Engineer: The target is proteasome subunit beta from leotiomyceta, possibly just one domain of it: MEVLLGITGKDFVLIAASKAAMRGATILKTSDDKTRQLNKHTLTAFSGEAGDTIQFSEYIQANAQLYSMRNETDLSPKALANYVRGELASSLRSRKPYNVNLLLGGVDPITNKPSLFWLDYLAALAPVPYAAHGYAQYYCLSILDKHHQPDISLEEGIKLLVLCTDELKRRMPIDFKGMTVKAVTKDGVQVIPFDDDKIVKSA

The starting minibinder is: SDEPIRGLIELLQRLARRYERRMAAAEDNGDDDDDDDDDDDDEDAFANAYLRHQYQQMKRLLRILQAQLQ

Predicted structure:
Amino acid sequence: MEVLLGITGKDFVLIAASKAAMRGATILKTSDDKTRQLNKHTLTAFSGEAGDTIQFSEYIQANAQLYSMRNETDLSPKALANYVRGELASSLRSRKPYNVNLLLGGVDPITNKPSLFWLDYLAALAPVPYAAHGYAQYYCLSILDKHHQPDISLEEGIKLLVLCTDELKRRMPIDFKGMTVKAVTKDGVQVIPFDDDKIVKSA
Amino acid sequence: SDEPIRGLIELLQRLARRYERRMAAAEDNGDDDDDDDDDDDDEDAFANAYLRHQYQQMKRLLRILQAQLQ
Repeated sequence: MEVLLGITGKDFVLIAASKAAMRGATILKTSDDKTRQLNKHTLTAFSGEAGDTIQFSEYIQANAQLYSMRNETDLSPKALANYVRGELASSLRSRKPYNVNLLLGGVDPITNKPSLFWLDYLAALAPVPYAAHGYAQYYCLSILDKHHQPDISLEEGIKLLVLCTDELKRRMPIDFKGMTVKAVTKDGVQVIPFDDDKIVKSA
Repeated sequence: SDEPIRGLIELLQRLARRYERRMAAAEDNGDDDDDDDDDDDDEDAFANAYLRHQYQQMKRLLRILQAQLQ
């Protein structure tokens, strides 16, 4: 039961992914990091078939890093999103397609313009101001559709994320064992402390 | 118990109506998705393809959940 969340604001993208790896109701792992940094200003989070997610995400990360080394420049977030979609489309023509869904977020280091892209395993791609993947996405989308604004600060974005995780705790019978939360800004990718035990002032 | 399923059905119906309204508004304003023009801050606007995709997934899930109540 995996959850991915992405939120854009004025000059950032927040990406959050549930830490628990599950098989049915059994927790297999409580510290699984479902993100990969593709370059200095681009981060992706993924969910889906357990073997597929790691294999695919490390494959696209390696190619993104190789491009940056060969060309001494990074692909833009939009170019990376289209590259990833192309790989998912090729996967659909193979014998066993990857079952991987992604959120891809980045910030232009010159303009501070954030971009968030939603991708699914059928190679659909869309630019979005916020998105979710997973079983619980509709609870989160209900909150984000109501409260999100394009010019919110990072602090306001984190508050929206808290509203989403509080809703998930109320609706879901299983504790997620926390979320990996990272922000992308013009300065790159940073880990945001996000401790469920220390989250206060939820509604 | 069917209580959690009914709660999710009601949520999905509300979201589907919201997405119907968003799709209708987007079609009335224009007939093309000319989003290669990136010089505007349109981060609060969803592309029609995304809205249609999510709407179709919501409707598919609704059919599955409603069948389980029978």

Analyst: All structures and outcomes here are computed rather than measured, with each edit's effect inferred from how a prediction model rates the interface.

Engineer: What happens with L8F in the binder's first helix and Q54I in its second?

Analyst: Neither old residue has assignable contacts, since the starting design has no reliable placement. The mutant ranks higher and becomes the parent sequence. Phe8 lies against target Tyr138 and Tyr139, and Ile54 against target Leu141. Covering these nonpolar surfaces probably helps, though either edit could be responsible.

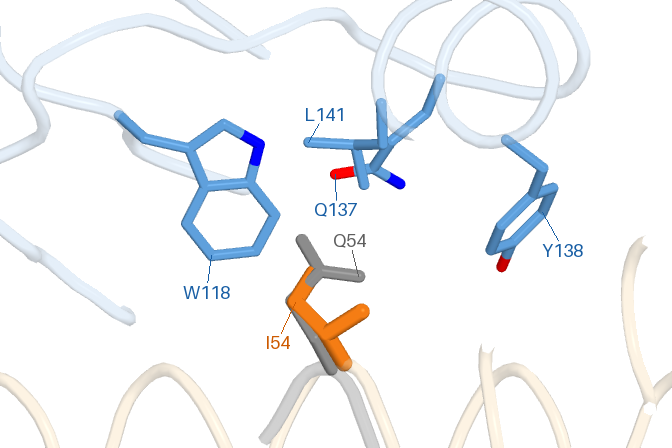
Q54I near target Trp118, Gln137, Tyr138 and Leu141, with the old side chain gray, the new one orange and target residues blue. These views use one predicted model apiece and draw its polar contacts as dashes; the text follows the consensus of the predictions, so the two can differ.

Engineer: What about E43D and A47Y, in the second helix?

Analyst: Neither Glu43 nor Ala47 touches the target consistently. The pair is predicted to boost binding, and both edits carry forward. Asp43 forms a salt bridge with target Lys78 and rests on Pro127, while Tyr47 covers the target's loop residues Val128 and Pro129. Charge pairing and a broad ring plausibly anchor this helix.

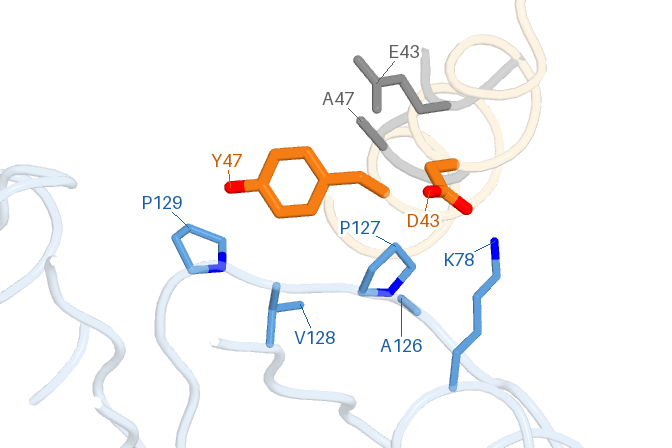
A47Y and E43D beside target Lys78 and Ala126 through Pro129.

Engineer: And Y19K with D43Q?

Analyst: Tyr19, in the first helix, packs against and hydrogen-bonds to target Asp145; Asp43 meets target Lys78 and Pro127. This mutant is far inferior by the score, so the parent sequence stays. No dependable pose emerges. Glutamine cannot make the salt bridge and lysine lacks the ring, so either loss might matter.

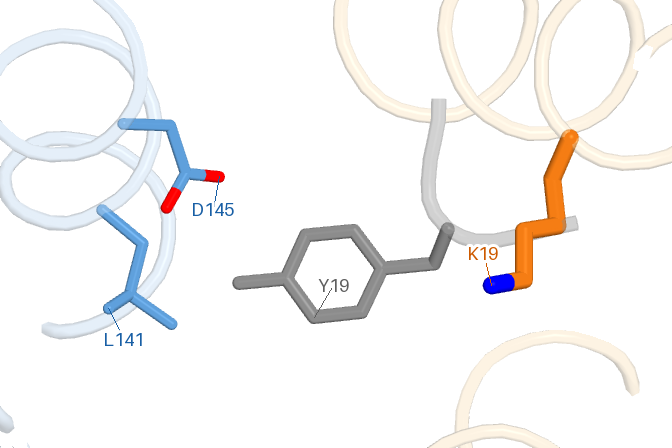
Y19K laid onto the earlier design's pose, near target Leu141 and Asp145.

Engineer: How do R18Y and I54V fare?

Analyst: Arg18 lies along target Asp145 and Lys146, pairing with the former's charge despite the latter's like charge nearby. Ile54 only grazes target Gln137 and Leu141. The edits are predicted to diminish binding sharply, leaving the placement uncertain. I suspect the lost arginine charge, though the shorter valine may contribute.

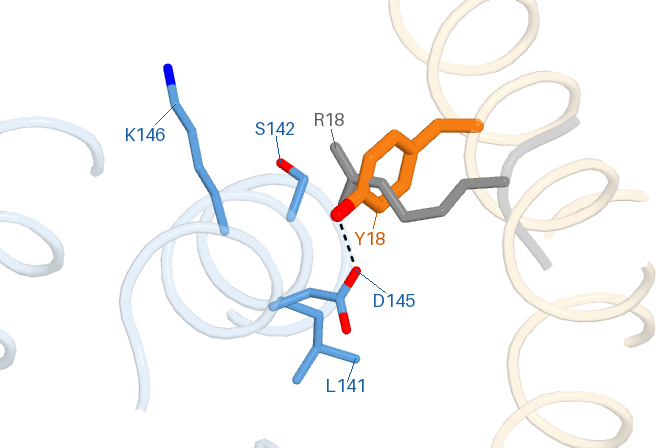
R18Y near target Leu141, Ser142, Asp145 and Lys146.

Engineer: Suppose the second helix takes Y47R and Y50I?

Analyst: Tyr47 covers target Val128 and Pro129, and Tyr50 sits against target Trp118, Ala126 and Val128. The mutant ranks much lower and has no trustworthy pose. This largely nonpolar patch may suit flat rings better than a charged chain and a smaller, branched one.

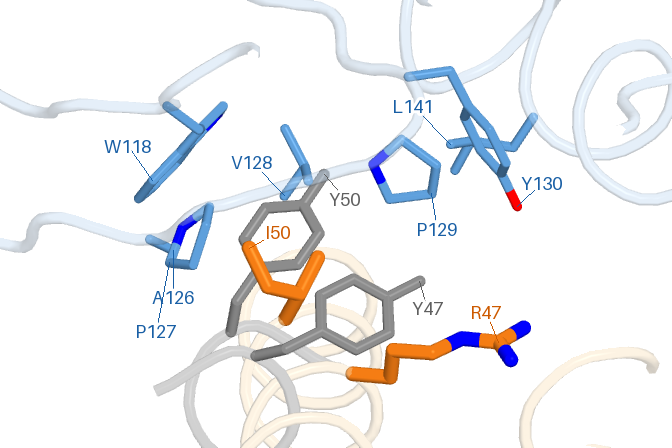
Y50I and Y47R near target Trp118, Ala126 through Tyr130, and Leu141.

Engineer: What do Y50V, H53K and I54M do together?

Analyst: Tyr50 and His53 both lean on target Trp118, while Ile54 brushes target Gln137 and Leu141. Predicted binding drops steeply, and the model cannot place the binder with confidence. Valine probably leaves much of the tyrosine's space empty, but the effects cannot be separated.

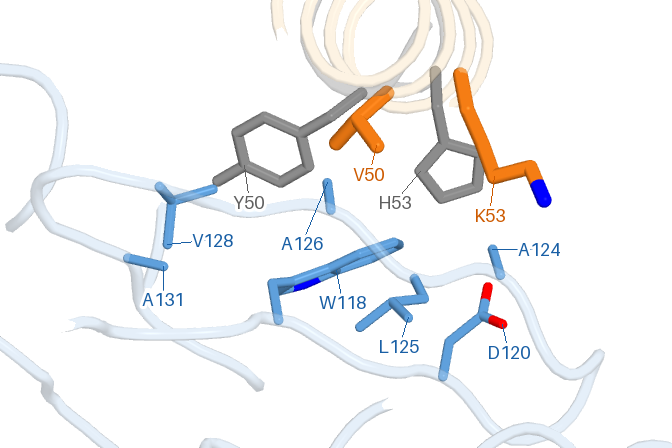
Y50V and H53K laid onto the earlier design's pose, near target Trp118, Asp120, Ala126 and Val128.

Engineer: How about R18Q with Y47F?

Analyst: Arg18 bridges to target Asp145, and Tyr47 rests on target Val128 and Pro129. The result is far inferior by the score. Gln18 only skims target Ser142 and Asp145, while Phe47 keeps the loop contacts and adds Tyr130. Binder Tyr50 shifts from target Ala126 toward Ala131 and Ala132, and binder Asp43 loses target Lys78. The missing salt bridges may outweigh the new packing.

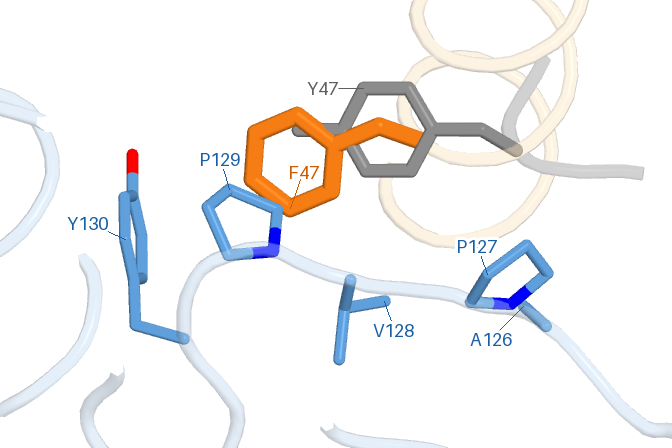
Y47F beside target Ala126 through Tyr130.

Engineer: And L15K with R18Q, both in the first helix?

Analyst: Leu15 nestles against target Tyr138 and Ser142, with Arg18 on target Asp145 and Lys146. This mutant ranks far below the parent sequence, with no reliable placement. Putting a charge into a packed site while removing a salt bridge could explain it.

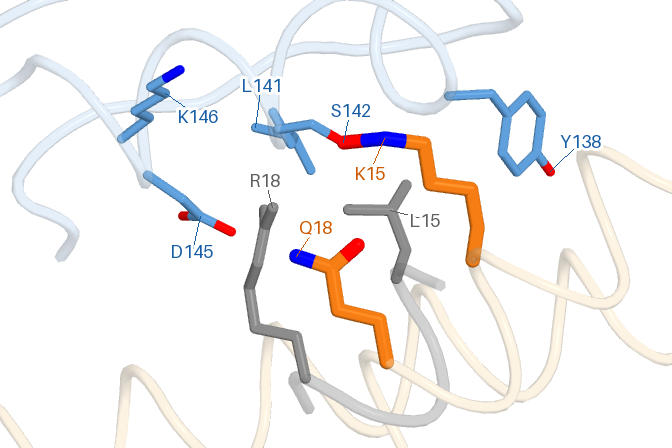
L15K and R18Q near target Tyr138, Leu141, Ser142, Asp145 and Lys146.

Engineer: What comes of F46Q, I54L and Q57K in the second helix?

Analyst: Phe46 grazes the target strand from Leu125 to Pro127, Ile54 brushes target Gln137 and Leu141, and Gln57 hydrogen-bonds to target Tyr138. The mutant is superior by the score and becomes the parent sequence. Gln46 settles against target Ala126 and Pro127, and Leu54 against Leu141, while Lys57 makes only light contact with Gln137 and Tyr138. Closer packing may more than repay the lost hydrogen bond.

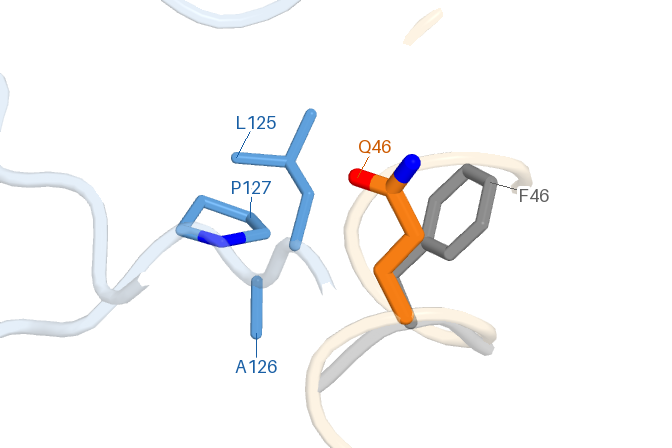
F46Q beside target Leu125, Ala126 and Pro127.

Engineer: What about R14D and R22K in the first helix?

Analyst: Arg14 has no lasting contact, whereas Arg22 hydrogen-bonds to target Tyr130 and pairs with Asp145. These edits are predicted to boost binding, and both are kept. Lys22 preserves those interactions, and Asp14 just reaches target Lys146. Binder Leu15 gains packing on target Leu141 and Asp145, while binder Tyr19 leaves Asp145. Less positive charge near target Lys146 may let the helix seat better.

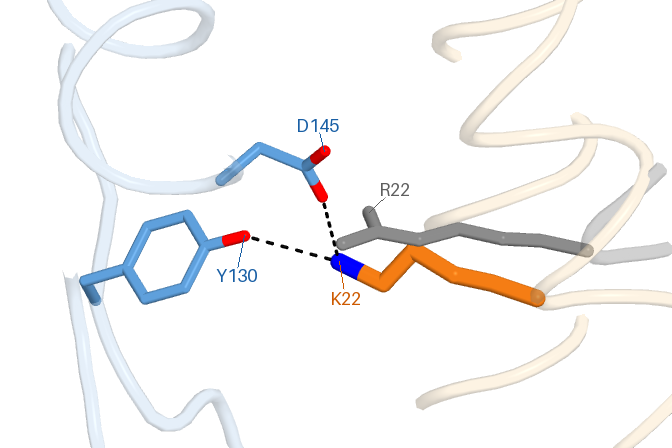
R22K with target Tyr130 and Asp145.

Engineer: How do D39E and K57G compare?

Analyst: Asp39, in the second helix, forms a salt bridge with target Lys78, and Lys57 skims target Gln137 and Tyr138. The ranking is essentially unchanged, so the parent sequence stands. Glu39 and Gly57 make only faint contact with target Lys78 and Tyr138, respectively, while binder Leu54 firms up against target Leu141. Neither old side chain looks essential.

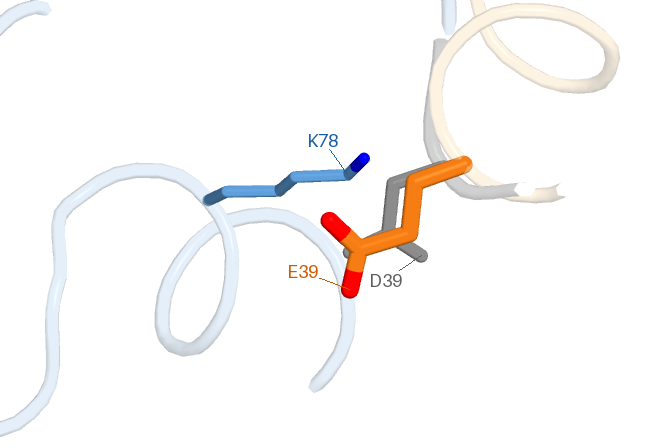
D39E near target Lys78.

Engineer: What if we combine L11A, Y47F and L54Y?

Analyst: Leu11, in the first helix, contacts target Tyr138, Tyr139 and Ser142. Tyr47 covers the target loop, and Leu54 lightly meets target Gln137 and Leu141. This combination ranks much lower. Ala11 retains only target Tyr139, and Phe47 keeps the loop. Tyr54 hydrogen-bonds to target Trp118 and Gln137, but binder His53 loses Trp118 and binder Lys22 loses its bond to target Tyr130. Lost leucine packing or crowding by the new ring could be responsible.

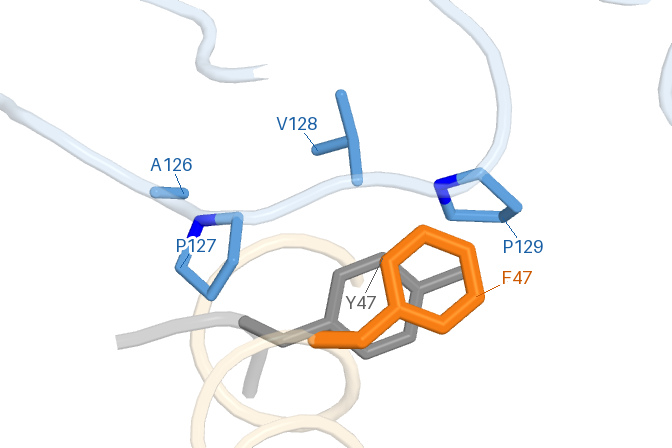
Y47F next to target Ala126 through Pro129.

Engineer: And R18L with Q46H?

Analyst: Arg18 meets target Asp145 and Lys146, and Gln46 sits on target Ala126 and Pro127. The pair is predicted to diminish binding. Leu18 touches target Asp145 without a salt bridge, His46 only brushes the strand, and binder Leu15 loses target Leu141 and Asp145. Nonpolar bulk seems a poor substitute for arginine, although the looser strand contact may also count.

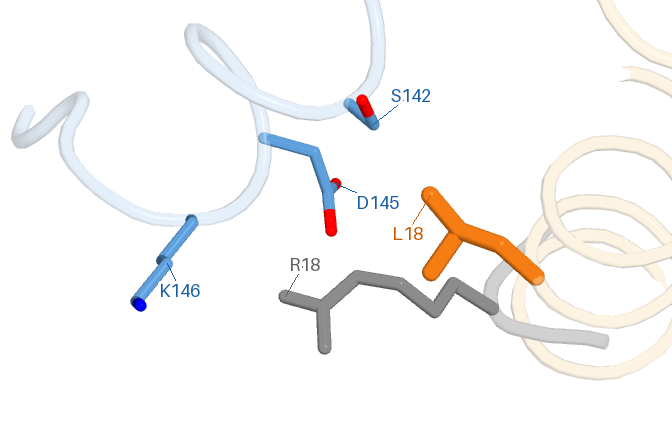
R18L near target Ser142, Asp145 and Lys146.

Engineer: Where do D39Q and Y50L land?

Analyst: Asp39 pairs with target Lys78, while Tyr50 spans target Trp118, Ala126 and Val128. The mutant is inferior by the score. Gln39 scarcely reaches the lysine, Leu50 misses target Val128, and binder His53 comes off target Trp118. Since D39E loosens the same salt bridge without apparent cost, I lean toward the missing ring as the cause, though glutamine also removes a charge.

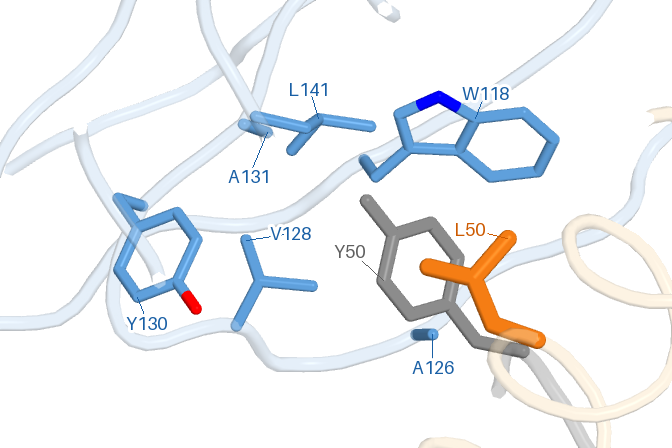
Y50L near target Trp118, Ala126, Val128, Tyr130, Ala131 and Leu141.

Engineer: What happens with F8E and H53K?

Analyst: Phe8 lies against target Tyr138 and Tyr139, and His53 against target Trp118. The mutant ranks about level with the parent sequence, which stays. Glu8 keeps target Tyr139, and Lys53 forms a salt bridge with target Asp120. That bridge may offset the lost packing, or both positions may simply be tolerant.

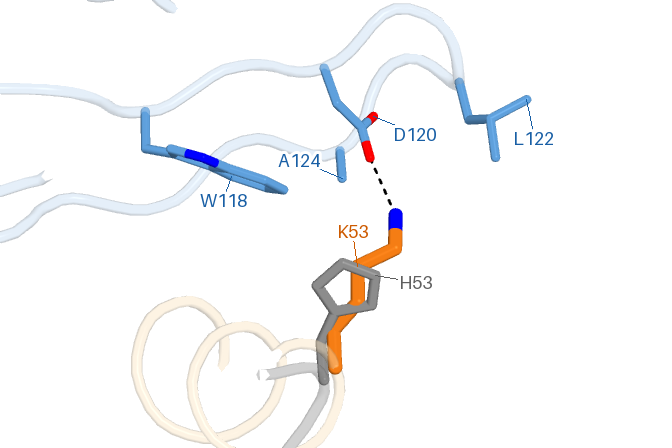
H53K near target Trp118, Asp120, Leu122 and Ala124.

Engineer: Which design is best overall?

Analyst: The one carrying L8F, R14D, R22K, E43D, F46Q, A47Y, Q54L and Q57K. It ranks far above the start and has a confidently predicted interface.

Its sequence is: SDEPIRGFIELLQDLARRYERKMAAAEDNGDDDDDDDDDDDDDDAQYNAYLRHLYQKMKRLLRILQAQLQ

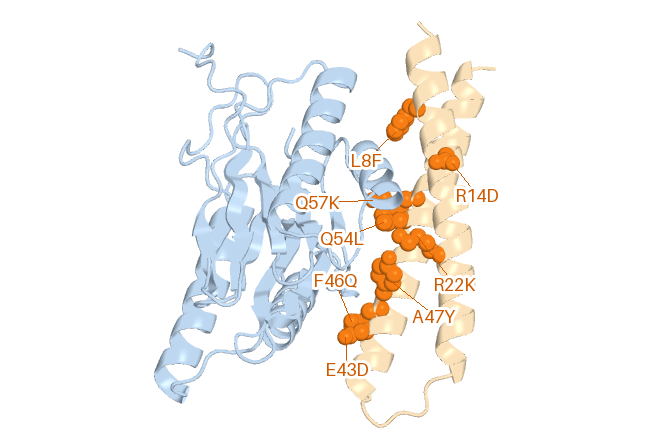
The final complex, with the target pale blue, the binder pale orange and side chains that differ from the start as orange spheres.

Engineer: So what does this target want from a binder?

Analyst: The predictions favor nonpolar packing flanked by complementary charges. Along the target helix from Tyr138 to Lys146, that means leucines at binder positions 11 and 15, with Arg18 and Lys22 pairing with target Asp145. Binder Phe8, Leu12, Met58 and Leu61 all pack against target Tyr138.

On the binder's second helix, they favor tyrosines at 47 and 50 over target Trp118 and Ala126 through Pro129, Gln46 against the strand, leucine at 54, and acidic residues at 39 and 43 facing target Lys78. Positions 8, 53 and 57 appear more forgiving.

The changes to avoid are neutralizing binder Arg18 or Asp43, shrinking Leu11 or Tyr50, putting charge at 15 or 47, and replacing Tyr47 even with phenylalanine. Each appears only alongside other edits, so these cautions remain inferences from predicted binding.